Side-chain replacements in a minibinder against a Lysobacter tyrosine phosphatase

The site on this Lysobacter tyrosine phosphatase posed a problem of mixed chemistry. Its strands and flanking helices set aliphatic and aromatic side chains among acidic and basic ones, so a binder had to cover nonpolar surface while accommodating charges of both signs.

Target sequence: MAIRELLASSGLPVDDLDTSAIEWWVADREGELAGVVGLERHGQAGLLRSLAVNDRIRGGGLGRRLVERIELHARAQGLSQLVLLTQTASDFFSRLGYERVERQTIPAAVRDSAQFRSICPASAACMRKYLSGFEGS

Starting 92-residue minibinder: RSAGFRIIFKLPGGPLLAIEELSEDEVRFEIEPPEPERPSEEAIREYRRIVERDLRLSGKEDFELVEAEIKEEEYRPGEEIYRFVEVFRRRR

Predicted complex (target, then binder):
Amino acid sequence: MAIRELLASSGLPVDDLDTSAIEWWVADREGELAGVVGLERHGQAGLLRSLAVNDRIRGGGLGRRLVERIELHARAQGLSQLVLLTQTASDFFSRLGYERVERQTIPAAVRDSAQFRSICPASAACMRKYLSGFEGS
Amino acid sequence: RSAGFRIIFKLPGGPLLAIEELSEDEVRFEIEPPEPERPSEEAIREYRRIVERDLRLSGKEDFELVEAEIKEEEYRPGEEIYRFVEVFRRRR
């Protein structure tokens, strides 16, 4: 199955995947959507959002694989850090090297996003991972 | 089995990319260009470089190309797409 057929059948915008503020990573198993995560770029910081993984699908570590792919992409793009808000997944992200931080320590461009200002509850944990410098050849 | 997932994303200004780790020693890449025209040999070489860079960034420099195929498929009536399939395997 072509990639664009999967995305279209899942209701995702095939032609517009990266035209919004959000770049999407999608996981597929045998033509079935198995997971998704988005990245919003804010200067040299990235905001991870909307991580969702279908629990029915065996294959452990799918969430980790999605986040690891975004981290590779973010390093290649020159981002210095990834940031997220979560109510339920702080242990998961801690295992991936994210640290709980105060929201005031996050770059202003990220704090001004809709996620930080209004969409996520103020009680959601704020987590950050600094990306080691990647020097592409 | 547990390596049966494809991870799909769009490269900036470029193709859709799907990556599937078939095993610890084998990875499959699919590349779907945005344009309907058959890609030039230069474009194919550029796609290869993108894949090889991803292998390097993910610590798979010892993987080598073992399969490569270009497929032309009809996406909608009268609308063609191209898919590049490349398989890399860990060198012994």
């Amino acid at each position: 199955m072509a990639i664009r057929e999967l995305l279209a059948s899942s209701g995702l915008p095939v032609d517009d995947l990266d035209t919004s503020a959000i770049e999407w990573w999608v996981a597929d198993r045998e033509g079935e959507l198995a997971g998704v995560v988005g990245l919003e770029r804010h200067g040299q910081a990235g905001l991870l959002r909307s991580l969702a993984v279908n629990d029915r699908i065996r294959g452990g570590g799918l969430g980790r694989r999605l986040v690891e792919r975004i981290e590779l992409h973010a390093r290649a793009q020159g981002l210095s850090q990834l940031v997220l808000l979560t109510q339920t997944a702080s242990d998961f992200f801690s295992r991936l090297g994210y640290e709980r931080v105060e929201r005031q320590t996050i770059p202003a461009a990220v704090r001004d996003s809709a996620q930080f200002r209004s969409i996520c509850p103020a009680s959601a944990a704020c987590m950050r991972k600094y990306l080691s410098g990647f020097e592409g050849s | 089995r547990s390596a049966g997932f494809r991870i799909i994303f769009k490269l900036p200004g470029g193709p859709l990319l799907a990556i599937e780790e078939l095993s610890e020693d084998e990875v499959r890449f699919e590349i779907e260009p945005p344009e309907p025209e058959r890609p030039s040999e230069e474009a194919i070489r550029e796609y290869r470089r993108i894949v090889e860079r991803d292998l390097r960034l993910s610590g798979k420099e010892d993987f080598e190309l073992v399969e490569a195929e270009i497929k032309e498929e009809e996406y909608r009536p009268g609308e063609e797409i191209y898919r590049f399939v490349e398989v890399f395997r860990r060198r012994r």

Structures and effects alike came from a prediction model, with nothing measured in the laboratory. Each mutant was made from, and compared with, the template, meaning the best design up to that point. Residues belong to the binder unless marked as the target's.

1. R1K/A3G/I7Q/E32K was predicted to diminish binding greatly. In the template, I7 on strand 1 lay against target R65, L66 and R69, while E32 on strand 3 paired with target R4 and hydrogen-bonded to the backbone of target I3 and R4. Loop residues R1 and A3 had no stable contacts. The mutant could not be placed reliably, plausibly because of the polar glutamine, the charge reversal or both.

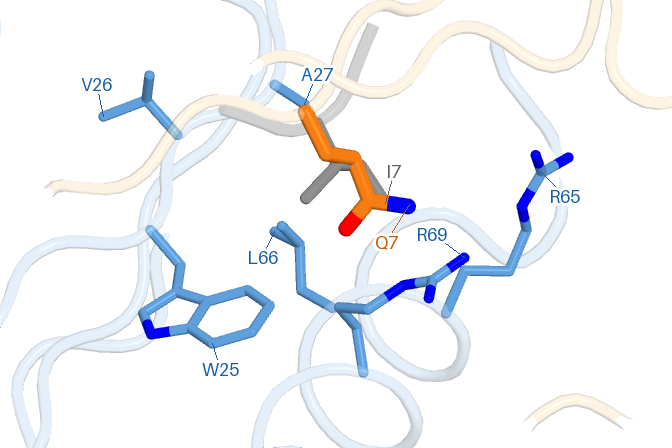
I7Q is shown with target R65, L66 and R69, with the old side chain gray, the new one orange and target residues blue. Dashes in these pictures mark polar contacts in a single prediction; the text goes by what most predictions agree on, which may be fewer bonds.

2. R6V/I8M/A18L/E30D scored far below the template. On strand 1, R6 and I8 had made backbone hydrogen bonds to target D28 and V26, and R6 also formed a salt bridge with that aspartate. I8, A18 and, marginally, E30 had touched target I3. No dependable pose emerged, so loss of the bridge and crowding around target I3 remained conjectures.

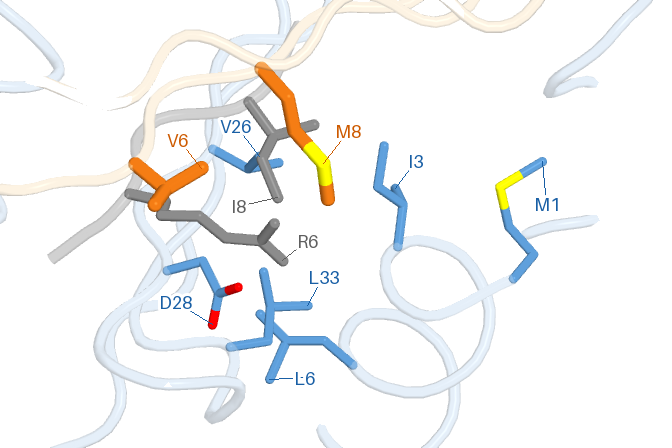
I8M and R6V are shown with target I3, V26 and D28.

3. L16I, on strand 2, was expected to leave affinity about unchanged. Isoleucine kept leucine's contacts with target I3 and R4 but no longer reached target L7, suggesting some tolerance of shape at constant size. The template retained leucine.

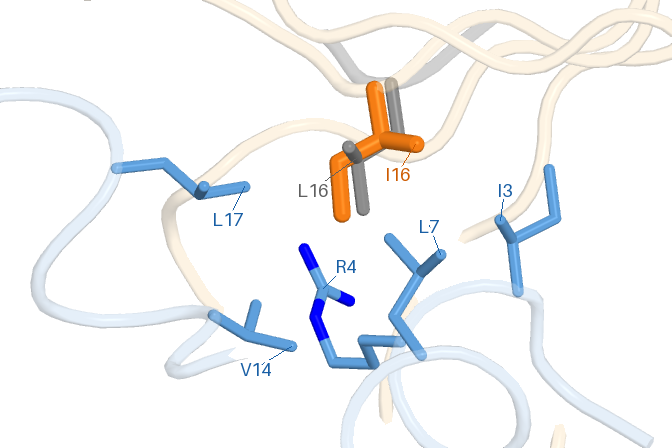
L16I is shown with target I3, R4 and L7.

4. For F5L/I8V/R56N, the prediction was diminished binding. On strand 1, L5 still met target L62 but exchanged target R29 for A27, and V8 preserved its backbone pairing while adding target L7. Position 56 made no lasting contact in either form. These modest changes did not clearly explain the decline.

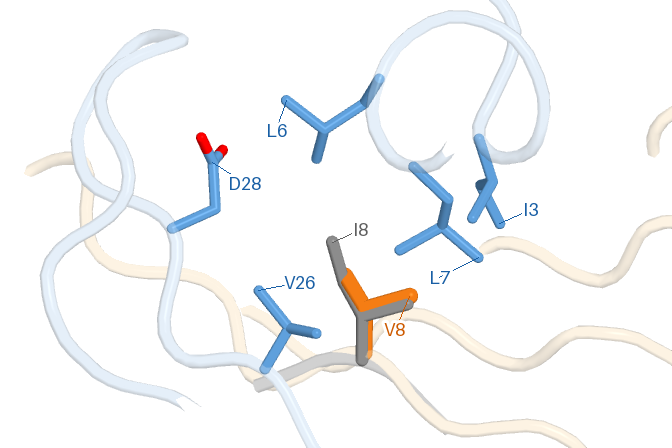
I8V is shown with target I3, L7 and V26.

5. A3D/L57I/Y75D was predicted to boost binding and became the template. Unlike alanine, D3 engaged the target from its loop, forming a salt bridge with target R65 and a backbone hydrogen bond to target R29. On helix 1, I57 settled against target L72 and A76, which leucine had only grazed. On strand 4, D75 traded tyrosine's packing against target R4 and E5 for contact with target M1 and a hydrogen bond to the target A2 backbone, despite the like charge of target E5 nearby. Any of these replacements could have contributed.

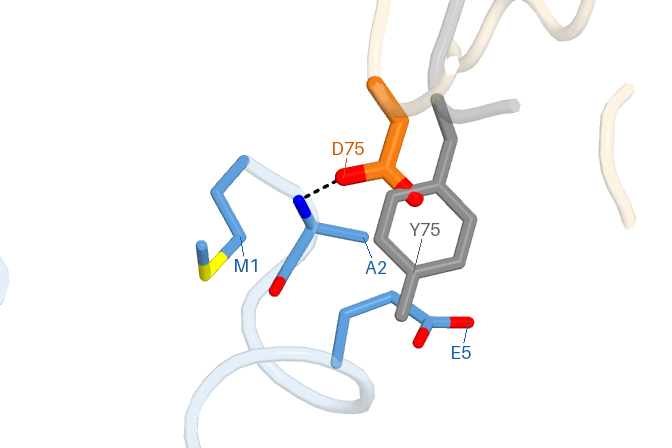
Y75D is shown with target M1, A2 and E5, with the old binder superimposed on the new pose.

6. A large reduction in affinity was expected for F5L/K10Y/E32F. L5 lost contact with target R65. Y10 on strand 1 gave up the salt bridge to target D18, although it gained backbone pairing with target W24. F32 kept none of glutamate's contacts with target A2, I3 and R4. Aromatic rings were probably poor substitutes for the paired charges.

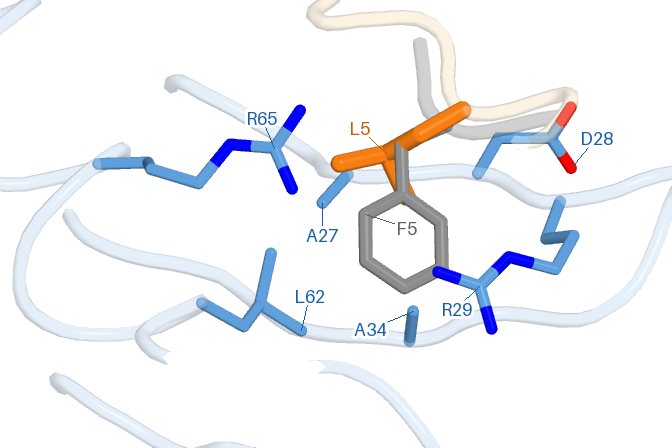
F5L is shown with target R29, L62 and R65.

7. D54Q/D75R/R83W scored about level with the template and was not kept. Q54 on helix 1 lost the salt bridge to target R69, but E21 formed one instead. R75 and W83 gave up hydrogen bonds to the backbone of target A2 and M1, and the tryptophan covered those residues. Gains may have offset losses.

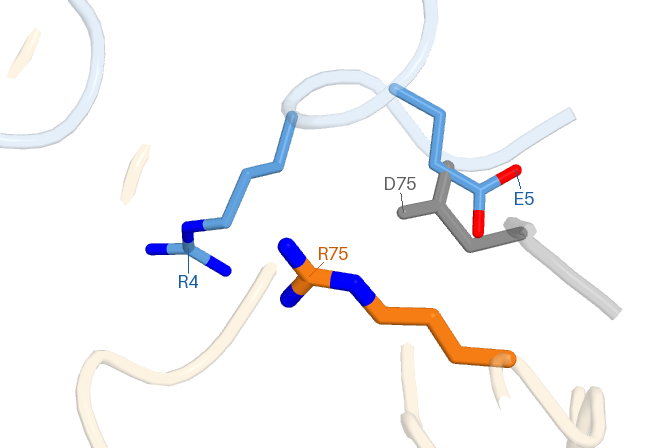
D75R is shown with target R4 and E5, with the old binder superimposed on the new pose.

8. I50A, on helix 1, was expected to enhance affinity and was carried forward. Neither side chain contacted the target consistently, and the only gain was packing of R6 against target D28. The effect was presumably indirect.

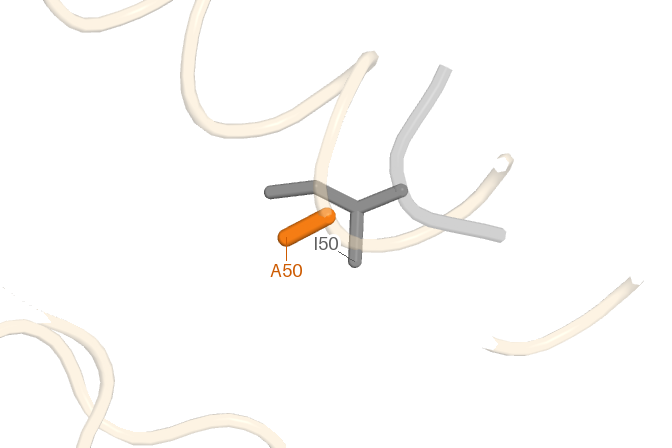
I50A is shown with no target residue near enough to draw.

9. G4N/R6I/F9Q/L16F scored below the template. N4 lost the loop's backbone pairing with target E30, which may have depended on glycine's flexibility. I6 retained backbone pairing with target D28 but could not form the salt bridge. Q9 hydrogen-bonded to target W25 but lacked phenylalanine's contact with target H73. F16 additionally reached target V14, evidently without making up for the other changes.

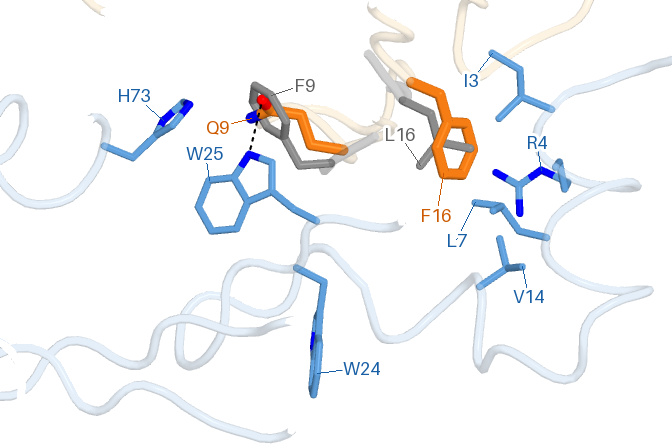
L16F and F9Q are shown with target L7, V14, W25 and H73.

10. No appreciable change in binding was predicted for V66L, which was set aside. This strand 4 position had no stable target contact with either side chain, although D75 and R83 gained hydrogen bonds to the target backbone.

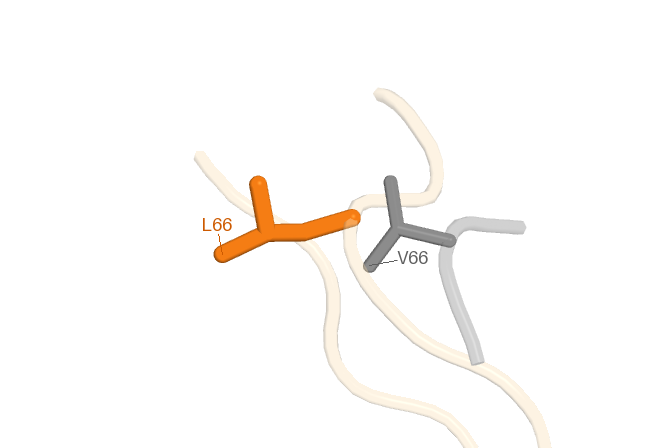
V66L is shown alone, as no target residue lies close enough to draw.

11. F9W/R53F/D54E/A68S scored above the template and replaced it. The larger ring of W9 on strand 1 reached target R69 as well as target W25 and H73. On helix 1, F53 rested against target A76, which arginine had merely brushed. The longer E54 kept the salt bridge to target R69 and the hydrogen bond to target H73, and also packed against that histidine. Position 68 stayed out of contact. Fuller coverage of this target helix probably helped, although I7 and I57 shed some packing and no replacement was tested alone.

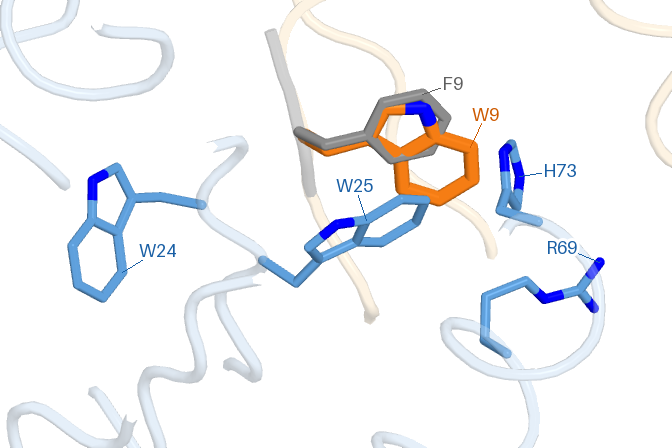
F9W is shown with target W25, R69 and H73.

12. I7S/L16F/D75E/R83K was expected to reduce affinity sharply. The small, polar S7 scarcely reached target L66 and R69, against which isoleucine had packed. F16 and K83 preserved their predecessors' contacts, and E75 added packing with target M1, A2 and E5. The loss at position 7 was therefore the likeliest cause, though unproven.

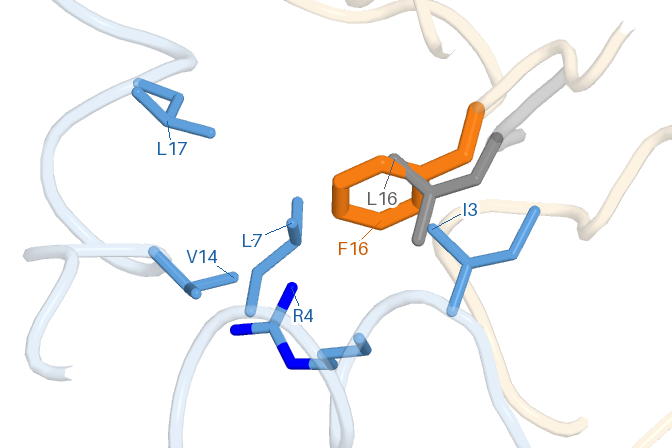
L16F is shown with target I3, R4, L7 and V14.

13. L16V alone was predicted to diminish binding severely. Leucine had spanned target I3, R4, L7 and V14, whereas valine held none of them. The binder shifted, and G4 lost its pairing with target E30. Because isoleucine, also β-branched, had been tolerated in an earlier template, valine was probably too short.

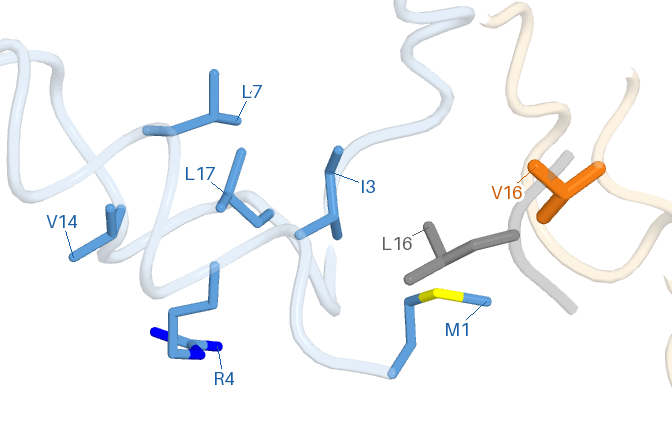
L16V is shown with target I3, R4, L7 and V14.

14. With E21I, on strand 2, expected affinity stayed about the same, and the template stood. Isoleucine lost the salt bridge to target R69 and only skimmed target R65. E54 also paired with target R69, which may have made E21 dispensable.

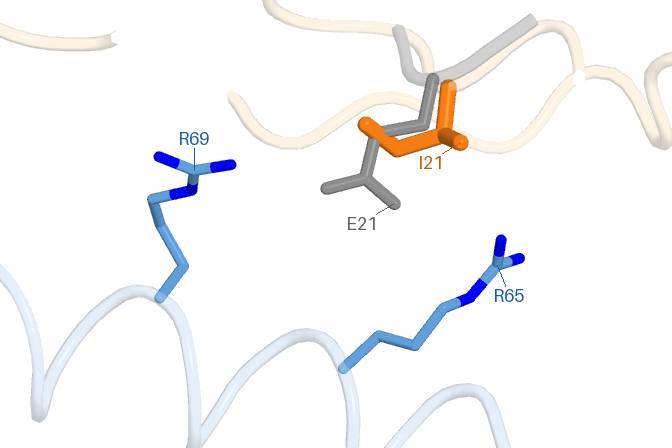
E21I is shown with target R65 and R69.

15. F5V/E32L/R76E/R83P scored below the template. V5 left target A27 and L62 while gaining target R29, and the neighboring D3 and G4 lost backbone hydrogen bonds. L32 disengaged from target A2, I3 and R4, E76 lost arginine's salt bridge to target E5, and P83 no longer bonded to target M1. The decline could have arisen in either region.

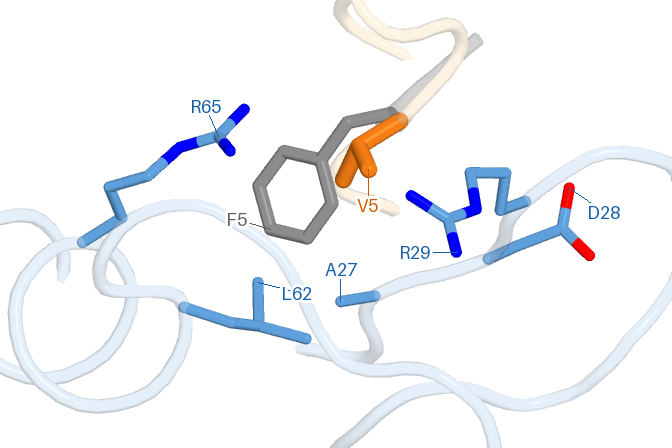
F5V is shown with target A27, R29, L62 and R65.

16. Binding was predicted to diminish greatly with W9V/K10L/E32Y/E54D. V9 touched only target W25, L10 lost the salt bridge to target D18, and Y32 made no persistent contact. D54 kept its polar bonds but no longer packed against target H73. Reduced nonpolar coverage and lost charge pairs probably acted together.

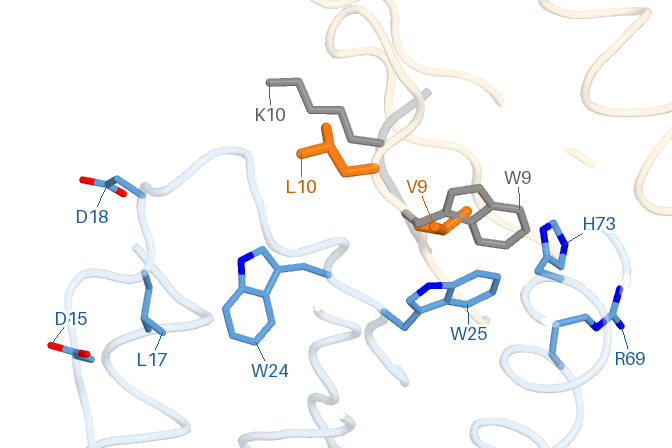
K10L and W9V are shown with target D18, W24, W25, R69 and H73.

The best design was mutant 11, which carried A3D/F9W/I50A/R53F/D54E/L57I/A68S/Y75D and scored far above the starting design, with a confidently predicted interface.

Final sequence: RSDGFRIIWKLPGGPLLAIEELSEDEVRFEIEPPEPERPSEEAIREYRRAVEFELRISGKEDFELVESEIKEEEDRPGEEIYRFVEVFRRRR

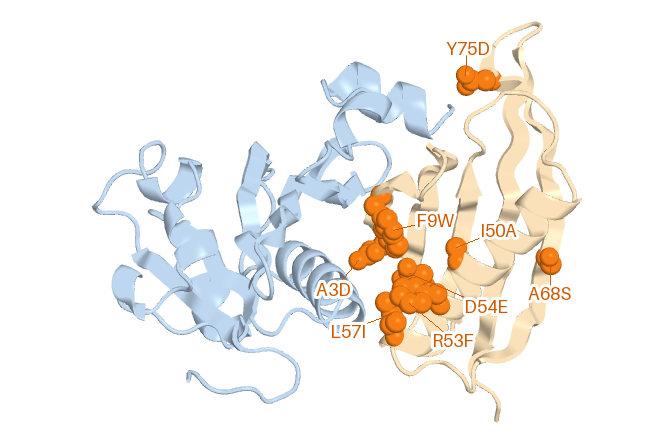
The whole final complex is shown with the target pale blue, the binder pale orange and side chains that differ from the start as orange spheres.

The predictions favored a binder whose G4, R6 and I8 paired backbone to backbone with target E30, D28 and V26, supported by substantial nonpolar side chains. These were F5 against target L62, I7 against target L66, W9 against target W25 and H73, and a leucine-sized residue at position 16 against target I3 and R4. Around them, the favored charges were complementary: acids at positions 3, 32 and 54 for target R65, R4 and R69, and bases at positions 6, 10 and 76 for target D28, D18 and E5. On helix 1, the best design placed nonpolar F53 and I57 against the target and had alanine at position 50.

The clearest change to avoid was shortening L16 to valine. Every mutant that replaced E32, F5, R6 or K10, or made position 7 polar, was also predicted to bind less well, although each carried other replacements too. The salt bridge from E21, by contrast, appeared optional.